# Side-chain substitutions in a minibinder against flavodoxin

The target, flavodoxin: MSKKLVAYFSCSGVTRRVAEAIARETGADLFEIKPEVPYTGADLDWTDPKSRTTKEKDDRSIRPGTVGDIDVSGYDTVYVGFPIWWYDAPNIVYGFLESHDFTGKAMGAFATSGGSGMGSIDSNLAKACPGAKWGKGKRFTSASAGEVSAWADSI

The 69-residue starting binder: MKKLKLDPDSIDPVEGTTSKGDTFYVMPAGYDYDDDDYDYMEPEIEDFDDYDDAEEYLESRYRVRVVRR

Co-folded model of the target and the binder:
């Protein structure tokens, strides 16, 4: 039996909309990677050298605390979603990946952004998940059923 | 068609360097992200002499914010 999971991080809901569309088209379970301390507008101010997200950029070892958890052992396929931060996944997403065993699972990253694409994100995520089978990630500019299904089927 | 807006959560500014060696970053600004029909023009990064020239040119021509790192 093939079980699928969508795990995502989102602040304002744009990534969440893609995550929901993937879950709808694939029948996947949906799990939010939810920060224990929510990000505020001030936290997201990339122009402030002291903002929370700037500190996370400058120290990629920071792993924000999260609320809740999920047992991933029952899933064969996991889609991981996030807004792109400084051409990579946010540290909180790496925290999720490092906290679970994804060996042997089909993995795919989906991202939303202000214009940047996936770049090196797939290879960066693969380093955090020894033994996982990462497919080609996608930056989404649409949450249409056709586009979502085509990508999800490719993973 | 369910087109997604630019993600206001994202942090993916375009990097530029001036002739004097300043590093600067450019990102969309001033958009109403709830508006379904906004018109974002991706900025063209020119060969600027210094940061002040880059900021003045880009912010006068595009809906962007420019900062020095």
């Amino acid at each position: 039996m093939s079980k699928k999971l969508v795990a995502y991080f989102s602040c304002s809901g744009v990534t969440r909309r893609v995550a929901e569309a993937i879950a709808r088209e694939t029948g996947a379970d949906l799990f939010e990677i939810k920060p224990e301390v929510p990000y505020t507008g001030a936290d997201l101010d990339w122009t402030d050298p002291k903002s929370r997200t700037t500190k996370e950029k400058d120290d990629r070892s920071i792993r924000p605390g999260t609320v809740g958890d999920i047992d991933v052992s029952g899933y064969d396929t996991v889609y991981v979603g996030f807004p792109i931060w400084w051409y990579d996944a946010p540290n909180i997403v790496y925290g999720f990946l490092e906290s679970h065993d994804f060996t042997g699972k089909a993995m795919g990253a989906f991202a939303t952004s202000g214009g940047s694409g996936m770049g090196s994100i797939d290879s960066n995520l693969a380093k955090a998940c020894p033994g996982a089978k990462w497919g080609k990630g996608k930056r989404f500019t649409s949450a249409s059923a056709g586009e979502v299904s085509a990508w999800a089927d490719s993973i | 068609m369910k087109k997604l807006k630019l993600d206001p959560d994202s942090i993916d500014p375009v990097e530029g360097t001036t002739s004097k060696g300043d590093t600067f970053y450019v990102m969309p600004a001033g958009y109403d992200y709830d508006d379904d029909d906004y018109d974002y023009m991706e900025p063209e990064i020119e060969d600027f002499d210094d940061y002040d020239d880059a900021e003045e040119y880009l912010e006068s021509r595009y809906r962007v914010r420019v900062v020095r790192r």

The site on flavodoxin consisted mostly of loops. Ser10 to Gly13 and Ser113 to Ser116 offered hydroxyls and backbone groups, while Leu44, Trp46, Trp85 and Trp86 offered nonpolar surface. Arg16 and Arg17 added positive charge from a helix.

No binding measurements enter this account: every structure and outcome was predicted. Each variant was made from, and compared with, the best binder so far, called the working design. All substitutions were in the binder.

## Leucine in place of Val14, valine in place of Pro43

This variant scored far above the start and became the working design. The starting binder could not be placed reliably on flavodoxin, but this one could. Its Leu14, in a loop, only grazed target Gly114 and Gly115, and Val43 made no lasting contact. Valine may have suited its strand better than proline, which lacks a backbone NH, but the contacts did not explain the gain.

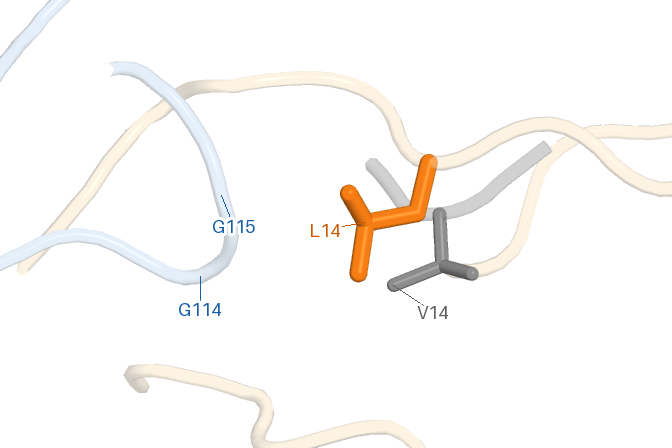
Leucine (orange) replaces binder Val14 (gray) near target Gly114 and Gly115 (blue), with the old binder laid onto the new pose. These views use one predicted model apiece and draw its polar contacts as dashes; only those that persist from model to model count as bonds in the text.

## Proline in place of Tyr38, isoleucine in place of Arg65

The pair scored below the working design. Proline kept the binder loop's contacts with target Ser12 and Arg17, except for a backbone hydrogen bond to Ser12. On a binder strand, nonpolar isoleucine gave up arginine's salt bridge to target Asp45 and hydrogen bond to Thr47. Either loss could have mattered.

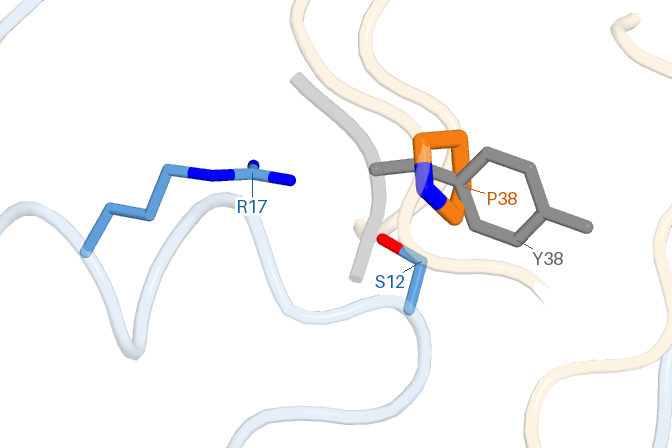
Proline replaces binder Tyr38 beside target Ser12 and Arg17.

## Tyrosines in place of Asp7 and Asp9

These substitutions scored far below the working design and left no reliable pose. Binder Asp7 had hydrogen-bonded to target Thr112 and Ser113. Asp9, in the same loop, had bonded to target Ser10, Cys11, Ser12, Val14 and Thr15. Such a cradle of hydroxyls and backbone amides suits a small carboxylate, and probably could not accommodate an aromatic ring.

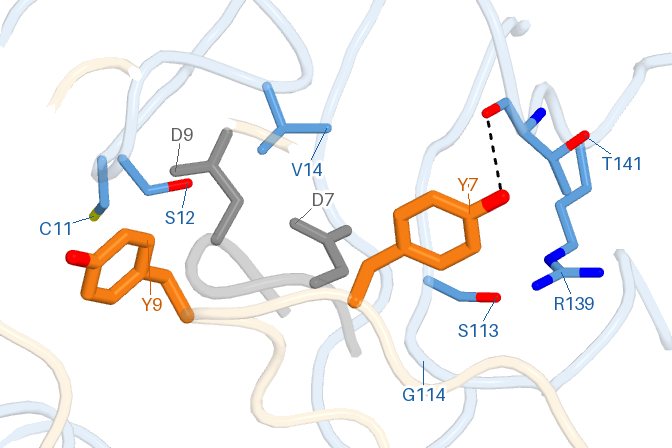
Tyrosines replace binder Asp7 and Asp9 near target Cys11, Ser12, Val14 and Ser113.

## Threonines in place of Asp9 and Tyr25, histidine in place of Asp36, glutamate in place of Asp37

The result scored far below the working design, and its placement was uncertain. Previously, binder Tyr25 had rested against target Trp46, Asp36 had brushed target Ser12, and Asp37 had formed a salt bridge with target Arg17. Neutral threonine probably could not sustain Asp9's hydrogen-bond network, although any of the four changes may have contributed.

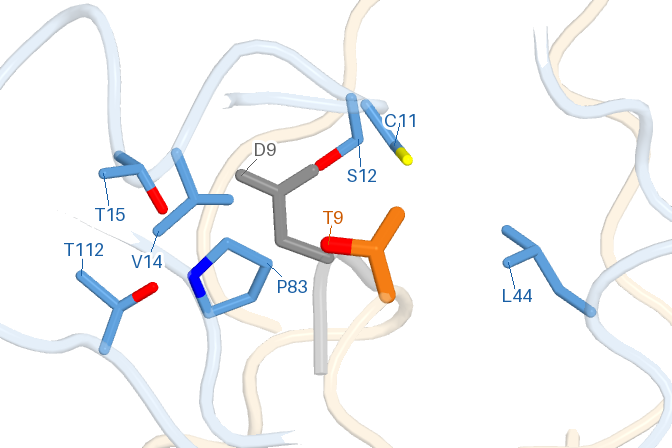
Threonine replaces binder Asp9 near target Cys11, Ser12, Val14 and Thr15.

## Phenylalanine in place of Ser10, glutamates in place of Asp12 and Tyr40, arginine in place of Leu14

This combination scored below the working design. Binder Glu12 preserved the hydrogen bonds to target Gly114, Gly115 and Ser116. Phe10 traded serine's bond to target Gly114 for broader packing, while Arg14 gained a bond to that glycine. Tyr40 had lain against target Val14, Thr112 and Thr141 and bonded to the backbone of Ser113 and Phe140, whereas glutamate merely skimmed Val14. Losing that ring was a plausible cost, as was binder Asp7's lost contact with target Thr112.

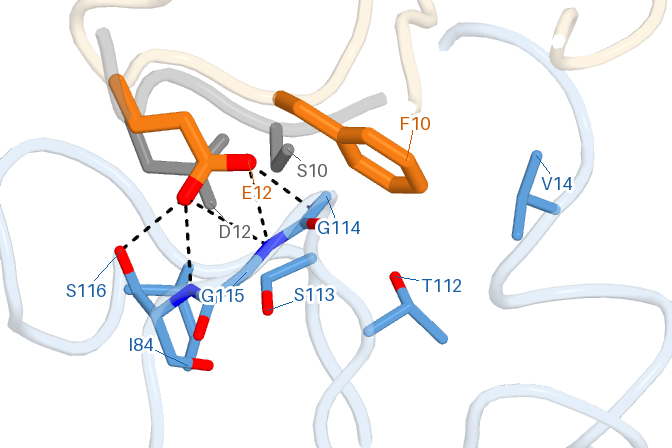
Phenylalanine replaces binder Ser10 and glutamate replaces Asp12, beside target Thr112 to Ser116.

## Lysine in place of Tyr33, serine in place of Asp39

With these loop changes, the binder scored far below the working design. Tyr33 had covered target Cys11, Ser12, Thr40, Gly41 and Leu44, and Asp39 had formed a salt bridge with target Arg17. Neither replacement held a contact. Binder Asp37 and Tyr38 also lost backbone hydrogen bonds, suggesting that the surrounding loop had loosened.

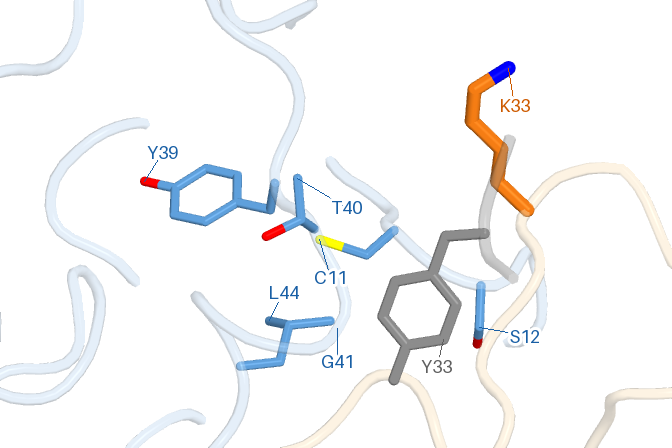
Lysine replaces binder Tyr33 near target Cys11, Ser12, Thr40 and Leu44.

## Leucine in place of Lys5, glutamate in place of Asp7, proline in place of Asp9, tryptophan in place of Tyr33

This variant scored far below the working design and had no dependable pose. The changes put at risk binder Lys5's hydrogen bond to target Thr141, both aspartate networks and Tyr33's packing. Proline, with neither a carboxylate nor a backbone NH, seemed an especially poor substitute for Asp9, though its effect was not isolated.

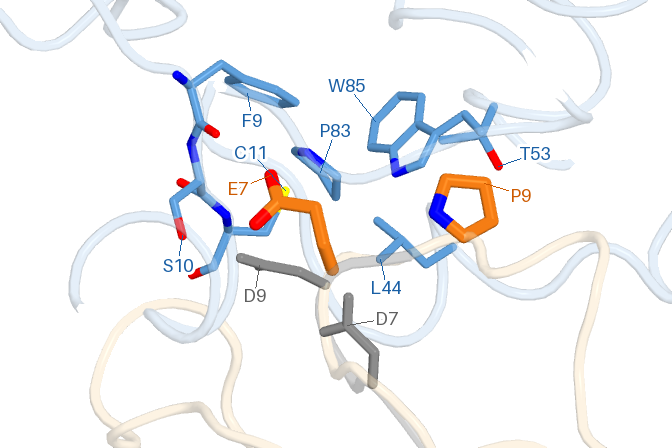
Proline replaces binder Asp9 and glutamate replaces Asp7, laid onto the earlier pose near target Ser10, Cys11 and Trp85.

## Tyrosine in place of Glu46, aspartate in place of Glu56, proline in place of Arg69

Together these scored above the working design and were carried forward. Binder positions 46 and 69 lay in loops and position 56 in the helix. None had a persistent target contact before or after, so the contacts left the improvement unexplained.

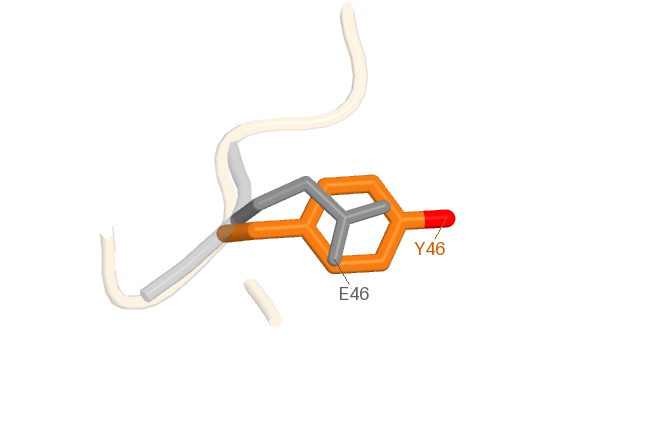
Tyrosine replaces binder Glu46, with the old binder laid onto the new pose and no target residue close enough to draw.

## Aspartate in place of Lys5, leucine in place of Gly16, glutamate in place of Met41, glycine in place of Asp47

The variant scored above the working design and replaced it. Of the four positions, only 5, on the binder's first strand, met the target. Aspartate kept the backbone hydrogen bond to target Arg139 and the packing against Thr141, but lost lysine's bond to Thr141. Elsewhere, binder Asp36 settled against target Ser12, while Leu6 and Asp7 each gave up a contact. Negative charge near target Arg139 may have helped, but so might the changes away from the interface.

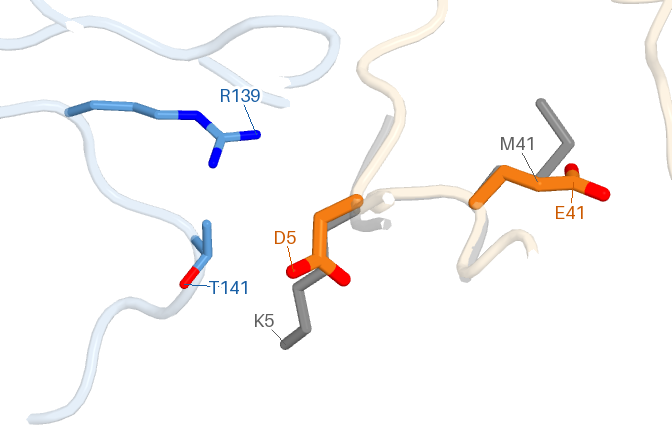
Aspartate replaces binder Lys5 and glutamate replaces Met41, shown with target Arg139 and Thr141.

## Glutamate in place of Asp7, proline in place of Tyr33, asparagine in place of Asp39

This set scored far below the new working design. Binder Glu7 still lay against target Val14, Thr112 and Ser113 but lacked aspartate's hydrogen bonds, suggesting that side-chain length mattered even with the charge unchanged. Pro33 touched only target Thr40, abandoning tyrosine's broad patch, and Asn39 lost contact with target Arg17. The salt bridge from binder Asp36 to target Arg16 also disappeared.

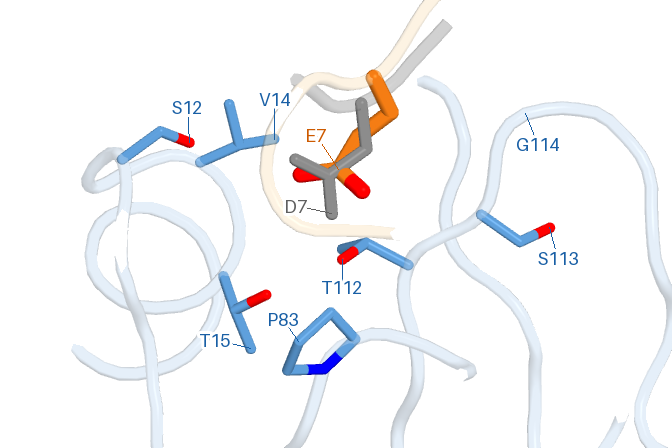
Glutamate replaces binder Asp7 near target Val14, Thr112 and Ser113.

## Glutamate in place of Leu4, glutamine in place of Asp36

The pair scored far below the working design, with no trustworthy placement. Binder Leu4 had only brushed target Gly114, whereas Asp36 had contacted target Ser12 and paired with Arg16. Neutral glutamine could not supply that salt bridge, though a new charge on the binder's first strand might also have disturbed its fold.

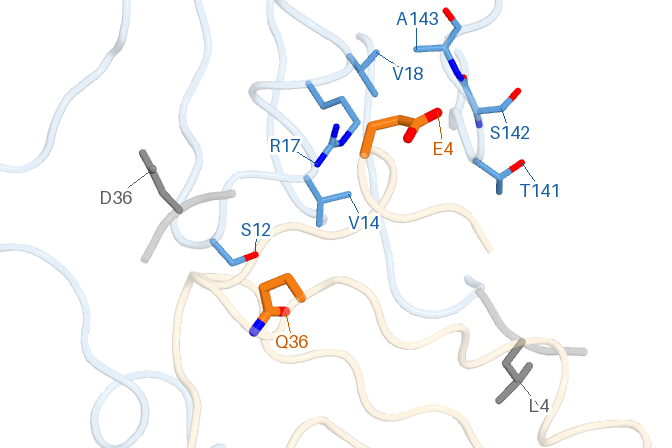
Glutamate replaces binder Leu4 and glutamine replaces Asp36, laid onto the earlier pose near target Ser12, Arg17 and Thr141.

## Asparagine in place of Asp5, glutamine in place of Leu14

These two amides scored far below the working design. Binder Asn5 lost the backbone hydrogen bond to target Arg139 and made only glancing contacts. Leu14 by now had no regular target partner, whereas glutamine touched target Gly115 and hydrogen-bonded to Ser116. Added contacts at one position were thus no guarantee of a better design.

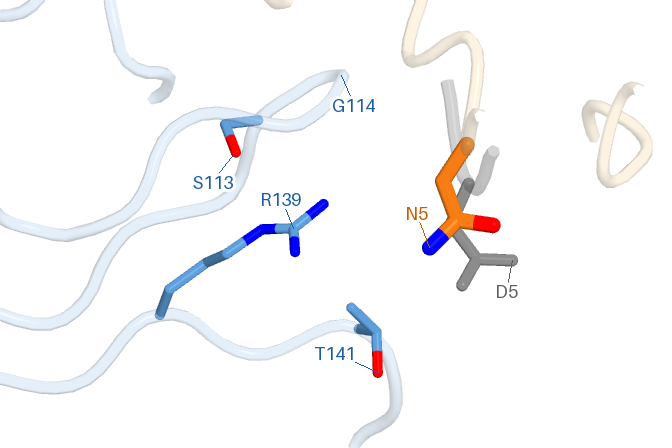
Asparagine replaces binder Asp5 near target Ser113, Gly114, Arg139 and Thr141.

## Phenylalanine in place of Asp9, leucine in place of Ile11, arginine in place of Asp37

Scoring far below the working design, this variant could not be positioned with confidence. Binder Ile11 had nestled among target Leu44, Trp46, Thr53, Trp85 and Trp86, where leucine's different branching may have fitted less well. Phenylalanine also brought bulk to Asp9's polar cradle, and arginine reversed a charge that had complemented target Arg17. The three effects could not be separated.

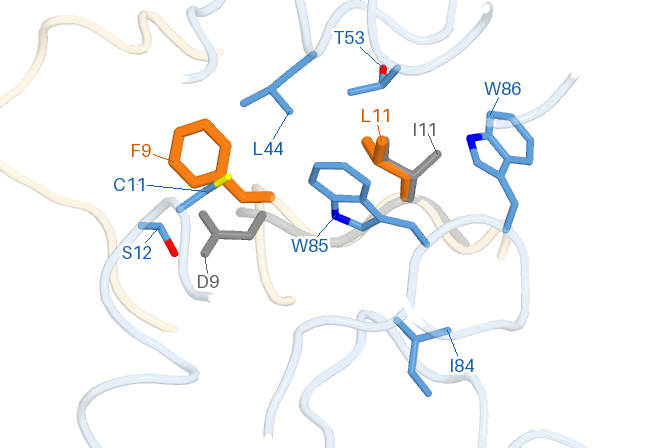
Phenylalanine replaces binder Asp9 and leucine replaces Ile11, near target Ser12, Leu44, Trp85 and Trp86.

## Threonine in place of Asp5, glutamine in place of Asp7, proline in place of Asp12, tyrosine in place of Asp36

Without these four aspartates, the binder scored far below the working design and lacked a credible pose. Its Asp12 had hydrogen-bonded to the backbone of target Gly114, Gly115 and Ser116, a role proline's side chain cannot fill. The other changes threatened contacts with target Arg139, Thr112 and Arg16, so the damage may have been cumulative.

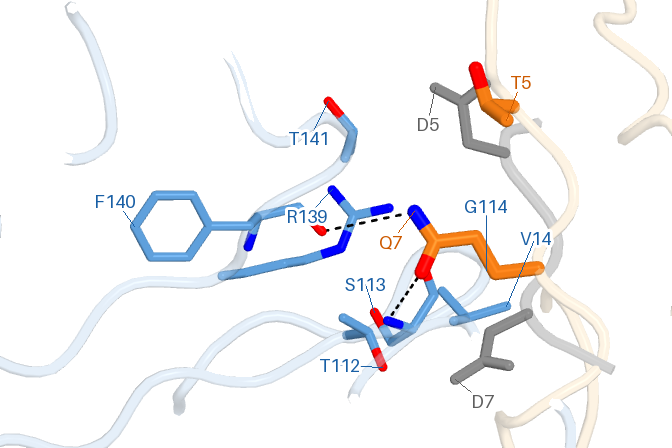
Threonine replaces binder Asp5 and glutamine replaces Asp7, near target Thr112, Ser113, Arg139 and Thr141.

## Alanine in place of Asp9, lysine in place of Asp36

This variant scored far below the working design, its pose unresolved. Alanine removed the carboxylate that had engaged target Cys11 and Ser12 without adding bulk, suggesting that crowding was not the only concern at binder position 9. However, lysine also put positive charge where an acid had paired with target Arg16.

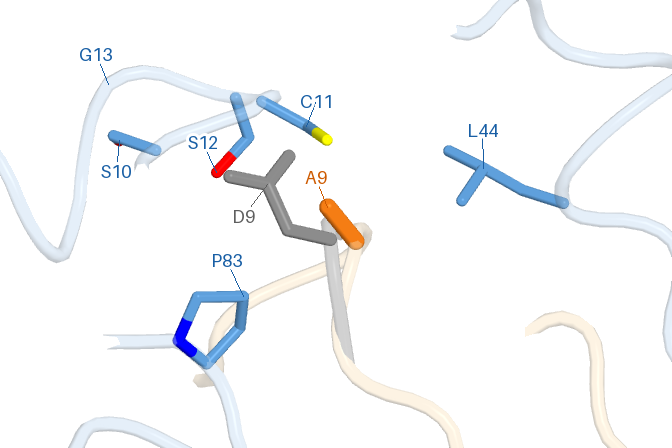
Alanine replaces binder Asp9 beside target Ser10 to Gly13.

## Leucines in place of Asp7 and Val67, alanine in place of Asp36, aspartate in place of Tyr38

The combination scored far below the working design and yielded no reliable complex. Nonpolar side chains could reproduce neither binder Asp7's hydrogen bond to target Thr112 nor Asp36's salt bridge to target Arg16. Binder Tyr38 had also leaned on target Ser12, and Val67 on target Trp46 and Thr47, leaving several possible causes.

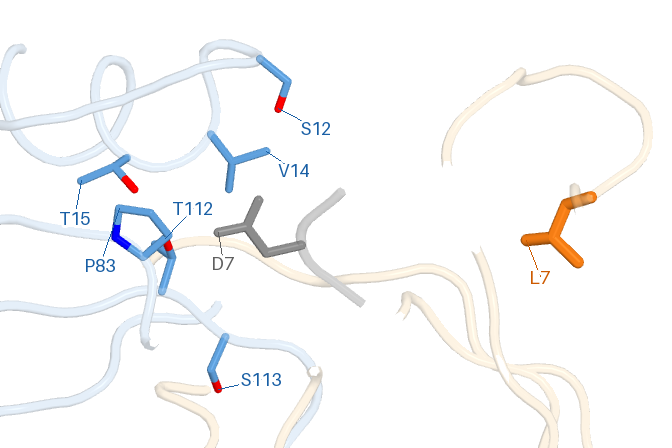
Leucine replaces binder Asp7, laid onto the earlier pose near target Val14, Thr112 and Ser113.

## The final design

The best design scored far above the start and had a confidently predicted interface. It carried Asp5, Leu14, Leu16, Glu41, Val43, Tyr46, Gly47, Asp56 and Pro69.

Its sequence: MKKLDLDPDSIDPLELTTSKGDTFYVMPAGYDYDDDDYDYEEVEIYGFDDYDDAEDYLESRYRVRVVRP

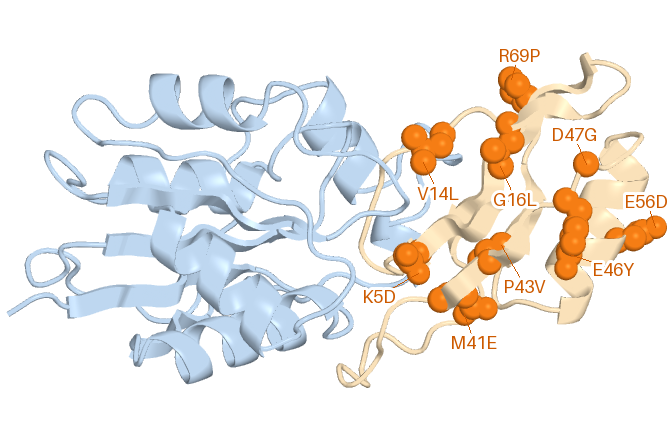
The final complex shows flavodoxin in pale blue and the binder in pale orange, with side chains that differ from the start as orange spheres.

## What flavodoxin wanted from a binder

The predictions favored a binder loop that presented short carboxylates to the target's hydroxyls and backbone. Asp7 met target Thr112 and Ser113, Asp9 met target Cys11 and Ser12, and Asp12 met target Gly114 to Ser116. Among these acids, nonpolar Ile11 occupied the tryptophan-rich patch.

A second binder loop supplied the aromatic rings of Tyr33 and Tyr40 for packing, and the acids Asp36, Asp37 and Asp39 opposite target Arg16 and Arg17. From the strands, Tyr25, Met27 and Val67 covered target Trp46, while Arg65 paired with target Asp45.

Because substitutions always came in groups, these individual preferences remained inferences. Still, every variant that altered binder Asp7, Asp9, Tyr33 or Asp36 scored far below its working design. The predictions therefore favored keeping those side chains, avoiding extra bulk in the polar loops and positive charge facing Arg16 and Arg17, and seeking gains at the interface's edge or in the supporting fold.